Nanobody variants against a bacterial O-acetyl-ADP-ribose deacetylase

An arginine projecting from a β-strand marked this site on the bacterial O-acetyl-ADP-ribose deacetylase, with a glutamate nearby and two helices alongside. All structures and binding outcomes here were computed, not measured.

Target: MLEACRRLGGCPTGEARLTEGYLLPARYVIHTVGPVWQGGDCGEPALLAACYRNSLALAARQGVASIAFPAISCGVYGYPLEAACALAVTTLRHWLSGCDHPLLEVRLVAFDALALRAYQRALEA

Starting nanobody: QVQLVESGGGLVQAGGSLRLSCAASERDILVIRMGWFRQAPGKEREFVAAIRMEDGITDYADSVKGRFTISRDNNKNTISLQMNSLKPEDTAVYYCAAIVIRASPTAVVSYDHWGQGTQVTVSS

Here is the predicted structure of the unmutated complex.
């Protein structure tokens, strides 16, 4: 994910910022700060969903055809993996079903087998 | 990765009909919308029709409304385009496209969000 942008943004949790990807294979890089897991009663699900929605909105404004996400908040930030993956898929499904966006593909990048299986289950639900 | 396979194109006389089909065969995807675009020689690719896979809501270009019908087939991630009252100006390569959510072990950008296309030729 866009861990580097925490320094750049004072980026409030749930918000996203876009920069150019100059030396990267991607045309642009979107910086977003996911919630630190505090047990689920501190607004973490809404903030995580906002990360996905705000990033999608920025990507759509730029006219890009695709975007890739890691599992936001699932590393050191401690968001339970299964719940985070399900929320990501639900948020993306709802947002993409709306009209007037240029995106053709949203990729959920899973760097290990547990994350991949969690996404697979969420995509099938 | 995502493979879109079109079929059903061909040569038909004006006033005739054709049925195009497209299937997305990859696992680990959720298909949000599928649809058709077309490109005639020397022209830009243009939207034809789309359907939202969850609930079947359709959208059509004005030039095909009332003549073309997009539908979801019984097979998962499969759509059809019924093209009636065909006109010579419908002659084009028809491309299937999909909006998808995909799970992947890599962030490498997928290069092929389009089918290979199927030729439709309407003779006068």
């Amino acid at each position: 994910m866009l861990e580097a942008c925490r320094r750049l943004g004072g980026c409030p949790t749930g918000e996203a910022r876009l920069t150019e990807g100059y030396l990267l294979p991607a045309r642009y890089v979107i910086h977003t700060v996911g919630p630190v897991w505090q047990g689920g009663d501190c607004g973490e699900p809404a903030l995580l969903a906002a990360c996905y929605r705000n990033s999608l909105a920025l990507a759509a404004r730029q006219g890009v055809a695709s975007i890739a996400f890691p599992a936001i908040s699932c590393g050191v930030y401690g968001y339970p993996l299964e719940a985070a993956c399900a929320l990501a898929v639900t948020t993306l499904r709802h947002w993409l079903s709306g009209c007037d966006h240029p995106l053709l593909e949203v990729r959920l990048v899973a760097f290990d087998a547990l994350a991949l299986r969690a996404y697979q289950r969420a995509l099938e639900a | 990765q995502v493979q879109l396979v079109e079929s059903g194109g061909g040569l038909v006389q004006a006033g005739g009909s054709l049925r195009l089909s497209c299937a997305a065969s990859e696992r680990d995807i959720l298909v949000i919308r599928m649809g058709w675009f077309r490109q005639a020689p020397g022209k830009e690719r243009e939207f034809v029709a789309a359907i939202r896979m969850e609930d079947g809501i359709t959208d059509y270009a004005d030039s095909v409304k009332g003549r073309f019908t997009i539908s979801r087939d019984n097979n998962k991630n499969t759509i059809s385009l019924q093209m009636n009252s065909l006109k010579p100006e419908d002659t084009a390569v028809y491309y299937c496209a999909a909006i998808v959510i995909r799970a992947s072990p890599t962030a490498v950008v997928s290069y092929d969000h389009w089918g290979q296309g199927t030729q439709v030729t309407v003779s006068s």

Numbering is sequential along each chain, and residues belong to the nanobody unless marked as the target's. Each variant was built on the best design so far, called the template.

1. R102T and V109L. In CDR3, R102 formed a salt bridge with target E105 but sat near target R107, while V109 grazed target S66 and R107. Predicted binding was better than the starting design's, making this the template. T102 kept the backbone pairing and hydrogen-bonded to target E105 and R107; L109 packed against both, plus target S66 and I67. Less charge repulsion, fuller packing or both could explain the gain.

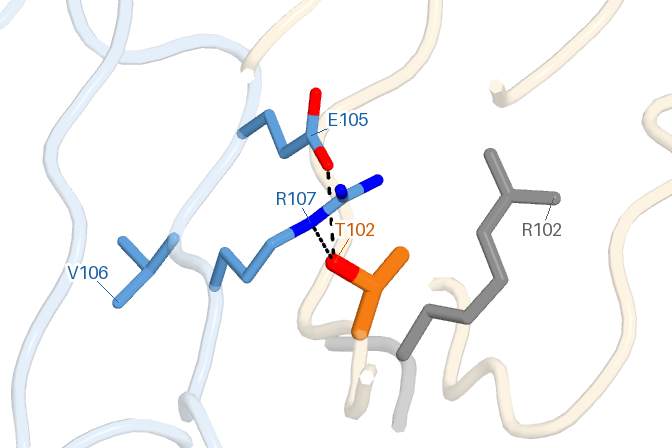
R102T beside target E105, V106 and R107, with the old side chain gray, the new one orange and the target blue. In every panel, a dashed line is a polar contact in that particular model; the description keeps to bonds found in a majority of the models.

2. D28Y and S104D. D28 in CDR1 hydrogen-bonded to target Q120; S104 lay against target R107, pairing its backbone with target L108 and A110. The predicted result was a large setback. D104 gained a salt bridge to target R107, but Y28 merely packed on target L116 and Q120, and L109 lost some contacts. Those losses may have outweighed the new charge pair.

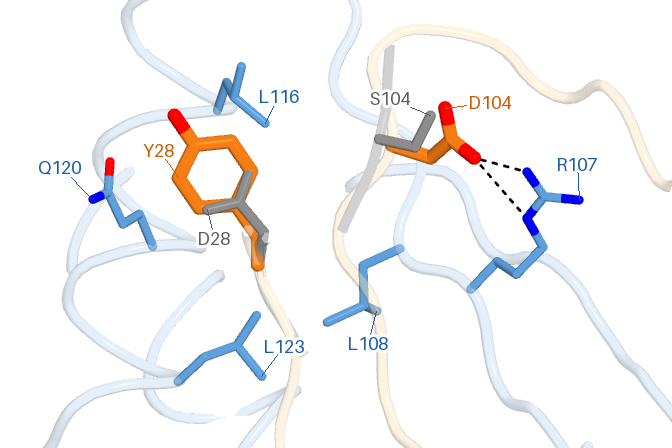
S104D and D28Y with target R107, L108, L116 and Q120.

3. I99T, V100K and I101L. I99 touched target L96 and H101, V100 paired with the target strand, and I101 nestled among target L92, R93, L96, L108 and L123. The modelled complex appeared far less stable than the template. No reliable binding mode emerged, so the cause was unclear, though two hydrophobic contact points had been altered at once.

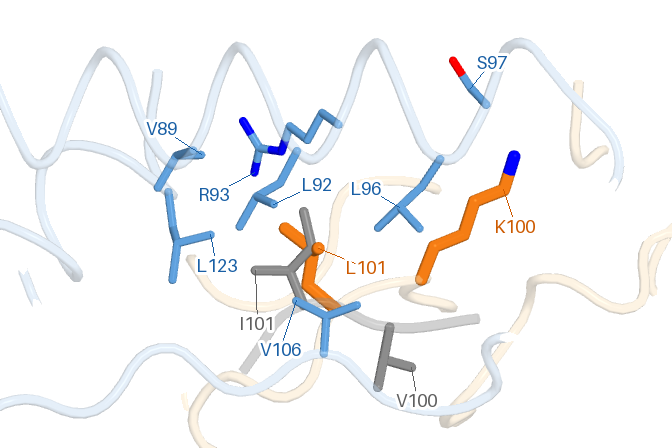
I101L and V100K near target L92, L96, V106 and L123.

4. I29Y, P105I and D112R. I29 brushed target L123, P105 skimmed target V109, A110 and F111, and D112 had no steady partner. My read on the prediction: probably a loss in affinity. I105 reached target L116, Y29 and R112 added little, and L109 slipped off target E105. The contacts didn't clearly explain the decline.

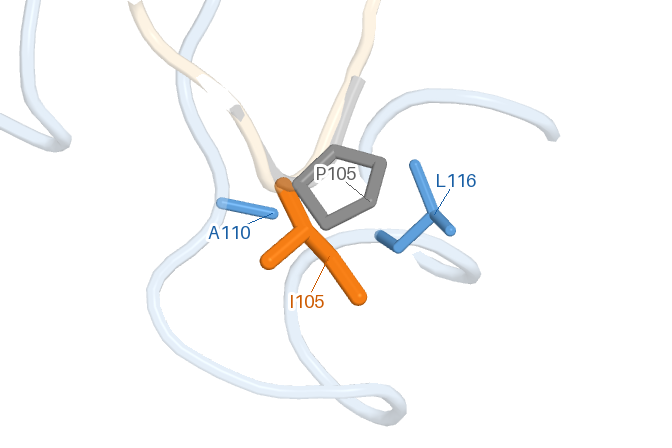
P105I with target A110 and L116.

5. V100I and P105Y. V100 rested on target E105, its backbone bonded to target L104 and V106; P105 made only glancing contacts. Predicted affinity stayed about where it was, and the template was kept. I100 behaved like valine, while Y105 covered target A110, D112, A113 and L116. Extra coverage apparently wasn't enough.

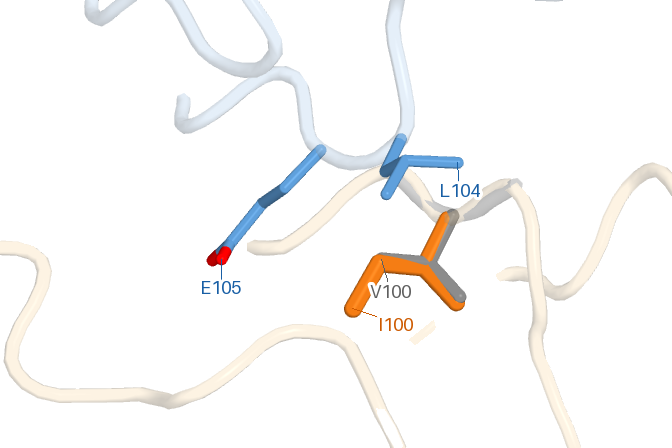
V100I beside target L104 and E105.

6. S104Y and D112N. S104 sat against target R107, and D112 lacked a lasting contact. Predicted binding was worse than the template's. Y104 kept serine's contacts and N112 found none, but T102 lost packing on target E105, and L109 on target S66 and I67. The bulky ring may have nudged the loop.

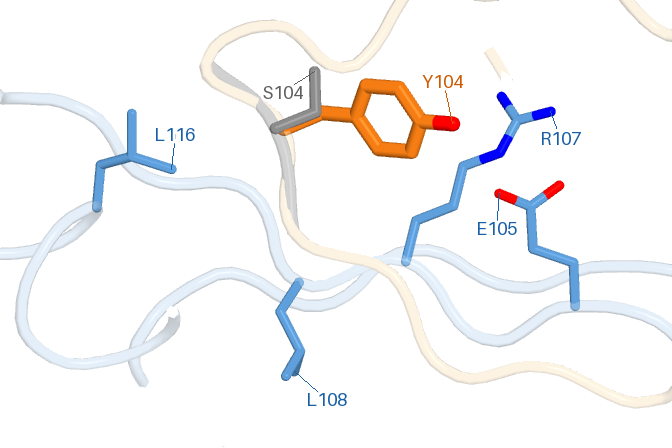
S104Y with target E105, R107, L108 and L116.

7. D28R and S110T. D28 held target Q120 by a hydrogen bond, and S110 hardly reached target E105. In the model, this was a setback. R28 only brushed target Q120 and L123, T110 grazed target R107, and L109 packed less fully. The missing hydrogen bond plausibly contributed.

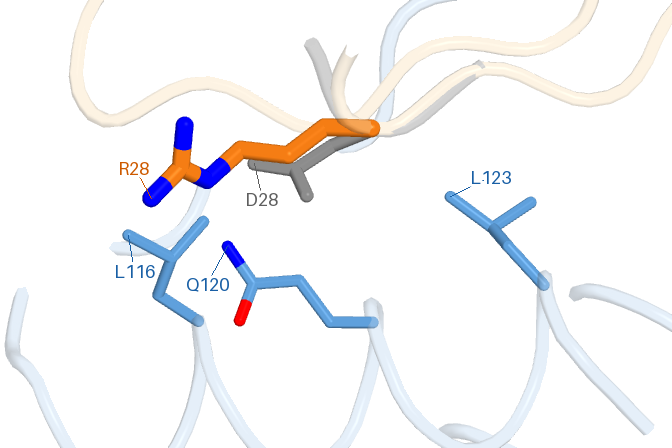
D28R near target L116, Q120 and L123.

8. R52E, A103Y and D112E. R52 in CDR2 skimmed target S97, A103 packed on target Y119, and D112 had no fixed partner. The computed complex looked less stable than the template. Neither glutamate added a contact. Y103 spread across target L108, L116, Y119, Q120 and L123, but D28 lost target Q120 and R33 lost its bond to the target S97 backbone. The ring may have crowded CDR1 aside.

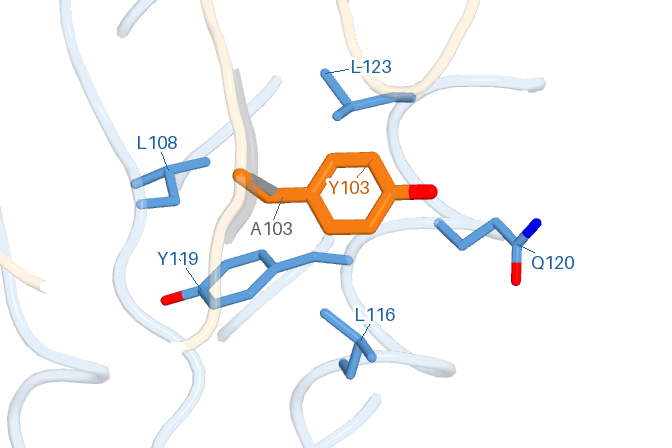
A103Y among target L108, L116, Y119, Q120 and L123.

9. D28T, I99D and V108R. D28 bonded to target Q120, I99 packed on target L96 and H101, and V108's backbone bonded to target R107. I read the prediction as a probable large loss in affinity. T28 lacked the hydrogen bond, D99 touched target L104 instead, and R108 kept the backbone bond. I32 and I101 also lost helix contacts. A carboxylate among leucines was a likely liability.

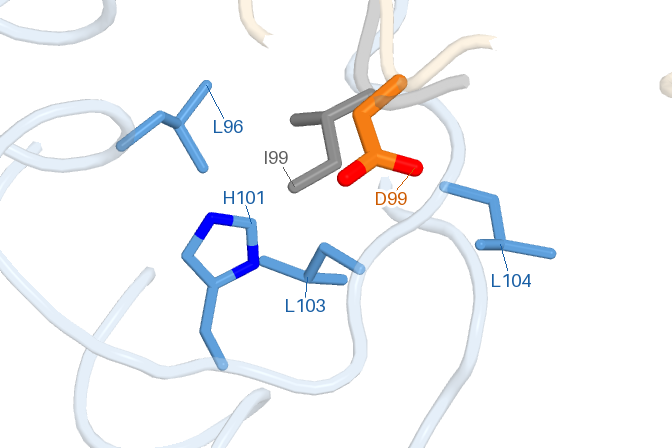
I99D near target L96, H101, L103 and L104.

10. D28Q, I101W and L109K. D28 engaged target Q120, I101 filled the leucine-lined pocket, and L109 covered target S66, I67, E105 and R107. Predicted affinity fell sharply. The complex could not be placed with confidence; tryptophan may have been too large for the pocket, though it wasn't tested alone.

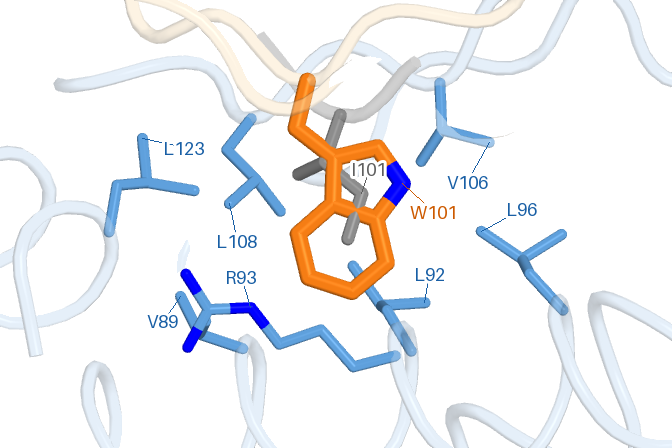
I101W with target L92, R93, L96, L108 and L123.

11. I32R, I101R and D112Y. Both isoleucines packed on target R93 and L96, with I32 also reaching target S97; D112 had no regular contact. Predicted binding was far worse than the template's. No dependable pose resulted. Adding positive charges to a greasy surface beside target R93 was probably costly.

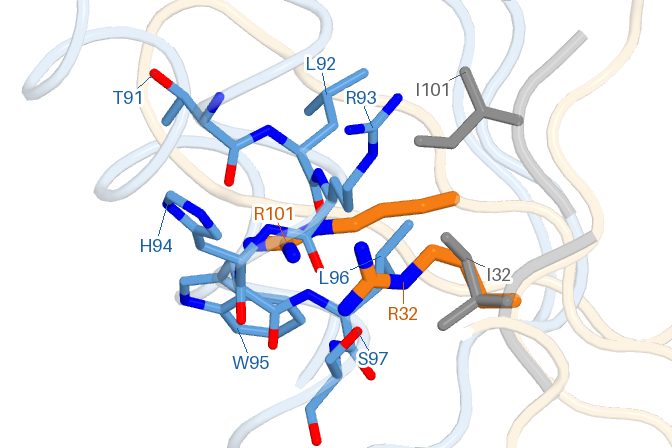
I101R and I32R, laid onto the earlier design's pose, near target L92, R93, L96 and S97.

12. V100R, P105R and T106S. V100 lay on target E105, P105 skimmed the target loop at A110 and F111, and T106 grazed target R107 and V109. The prediction was an improvement, and this became the template. R100 kept its backbone pairing and added a salt bridge to target E105. R105 hydrogen-bonded to the backbone of target A110 and F111 and packed on target D112 and L116, while S106's backbone bonded to target R107. Any of these well-matched polar contacts could have helped.

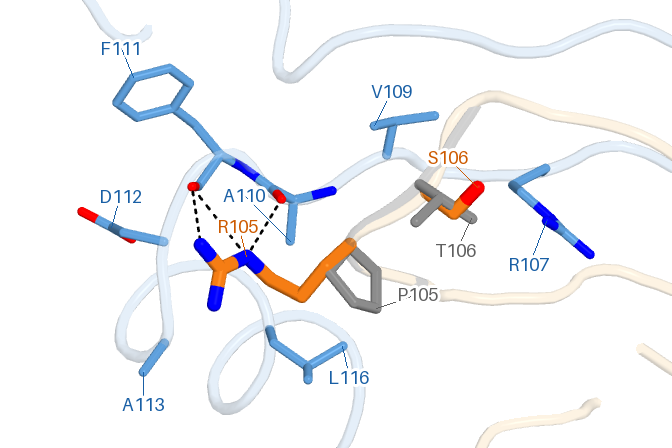
P105R and T106S with target R107, A110, F111, D112 and L116.

13. D28G, A98G and L109K. D28 bonded to target Q120, A98 brushed target L104, and L109 packed across the target strands. The modelled complex appeared less stable than the template. G28 lost target Q120, G98 changed little, and K109 traded packing for a backbone bond to target R107. R100's salt bridge also vanished. Thinner side-chain contact likely explained the drop.

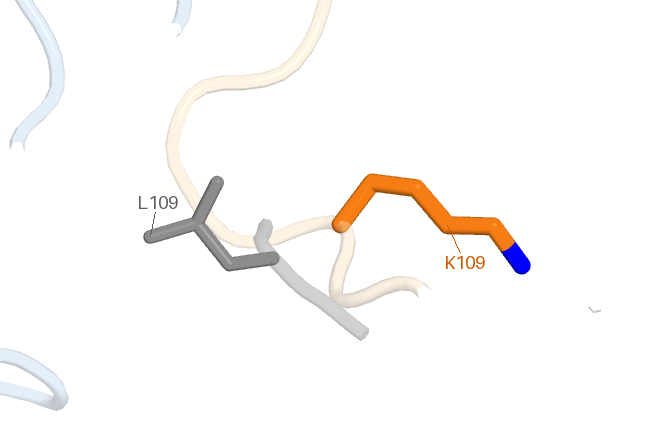
L109K, with the old binder laid onto the new pose and no target residue close enough to draw.

14. D28E, A103G and R105P. D28 contacted target Q120, A103 touched target Y119, and R105 gripped the backbone of target A110 and F111. My read on the model: probably a large affinity loss. It gave no trustworthy pose. Earlier templates had tolerated proline here, so my suspicion fell on the flexible glycine or the longer acid.

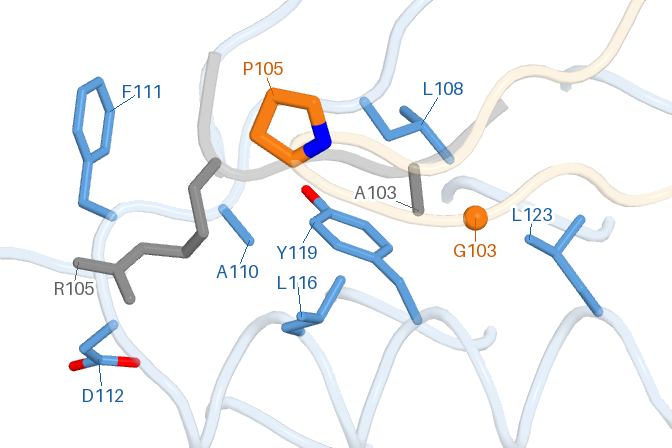
R105P and A103G near target A110, F111, D112 and Y119.

15. I32F, A103G and L109K. I32 lay on target R93, L96 and S97, A103 on target Y119, and L109 on the target strands. Computed affinity fell steeply. The binding mode became uncertain. Since variant 13 had kept a pose with K109, the larger F32 or the loss of A103's methyl may have tipped it.

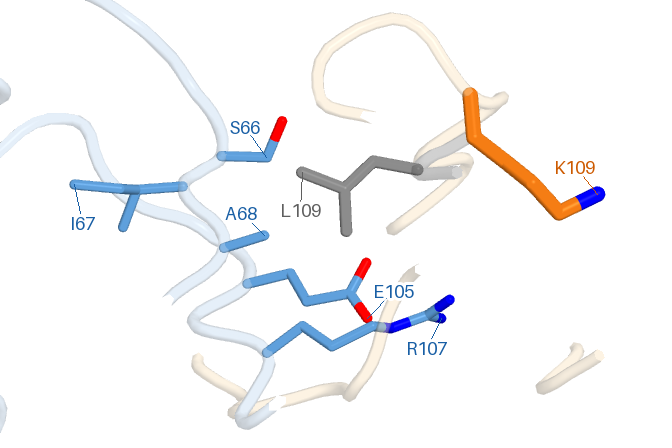
L109K, laid onto the earlier design's pose, with target S66, I67, E105 and R107.

16. D28N, I99V and Y111E. D28 hydrogen-bonded to target Q120, I99 packed on target L96 and H101, and Y111 had no steady contact. Predicted binding was better than the template's, and all three replacements were kept. N28 and V99 preserved their predecessors' contacts, E111 made none consistently, and L109 gained target A68. These small differences didn't clearly explain the gain.

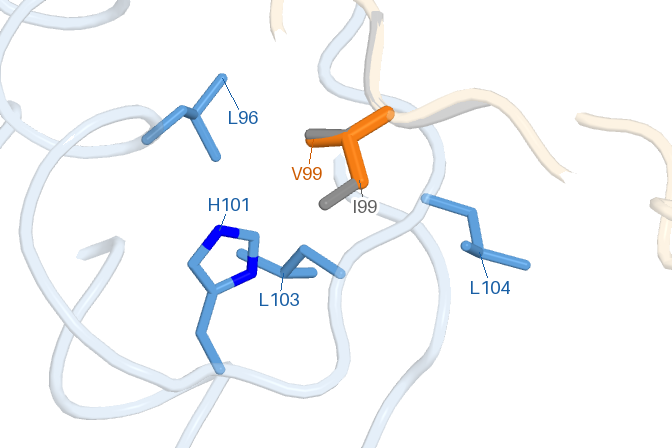
I99V beside target L96, H101, L103 and L104.

Variant 16 was the best overall, with far better predicted binding than the start. It carried D28N, I99V, V100R, R102T, P105R, T106S, V109L and Y111E.

Final nanobody: QVQLVESGGGLVQAGGSLRLSCAASERNILVIRMGWFRQAPGKEREFVAAIRMEDGITDYADSVKGRFTISRDNNKNTISLQMNSLKPEDTAVYYCAAVRITASRSAVLSEDHWGQGTQVTVSS

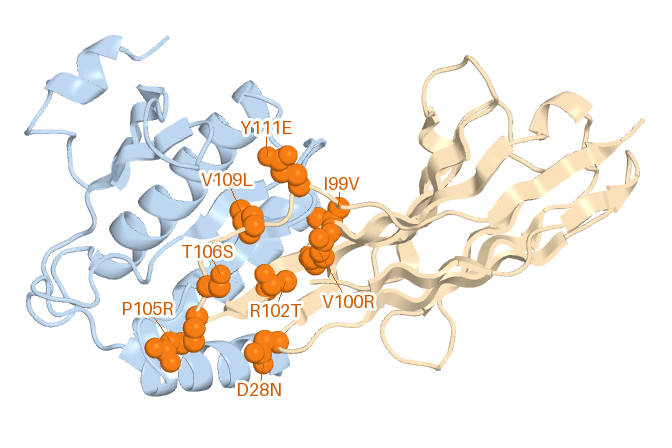
The final complex, target pale blue and nanobody pale orange, with side chains that differ from the start as orange spheres.

The predictions favored a CDR3 whose backbone at 100, 102 and 104 paired with the target from L104 to A110. Around it, they favored aliphatic side chains: isoleucine at 101 in the leucine pocket, isoleucine at 32 and valine or isoleucine at 99 against target L96, and leucine at 109 across the strands. The preferred polar partners were arginine at 100 and threonine at 102 for target E105, arginine at 105 for the backbone of target A110 and F111, and asparagine or aspartate at 28 for target Q120. Alanine at 103 and serine at 104 fitted well.

Since replacements always came in groups, these preferences remain inferences. The predictions argued against charge at 32, 99, 101 or 109, aromatic rings at 32, 101, 103 or 104, glycine at 103, and giving up the hydrogen bond to target Q120.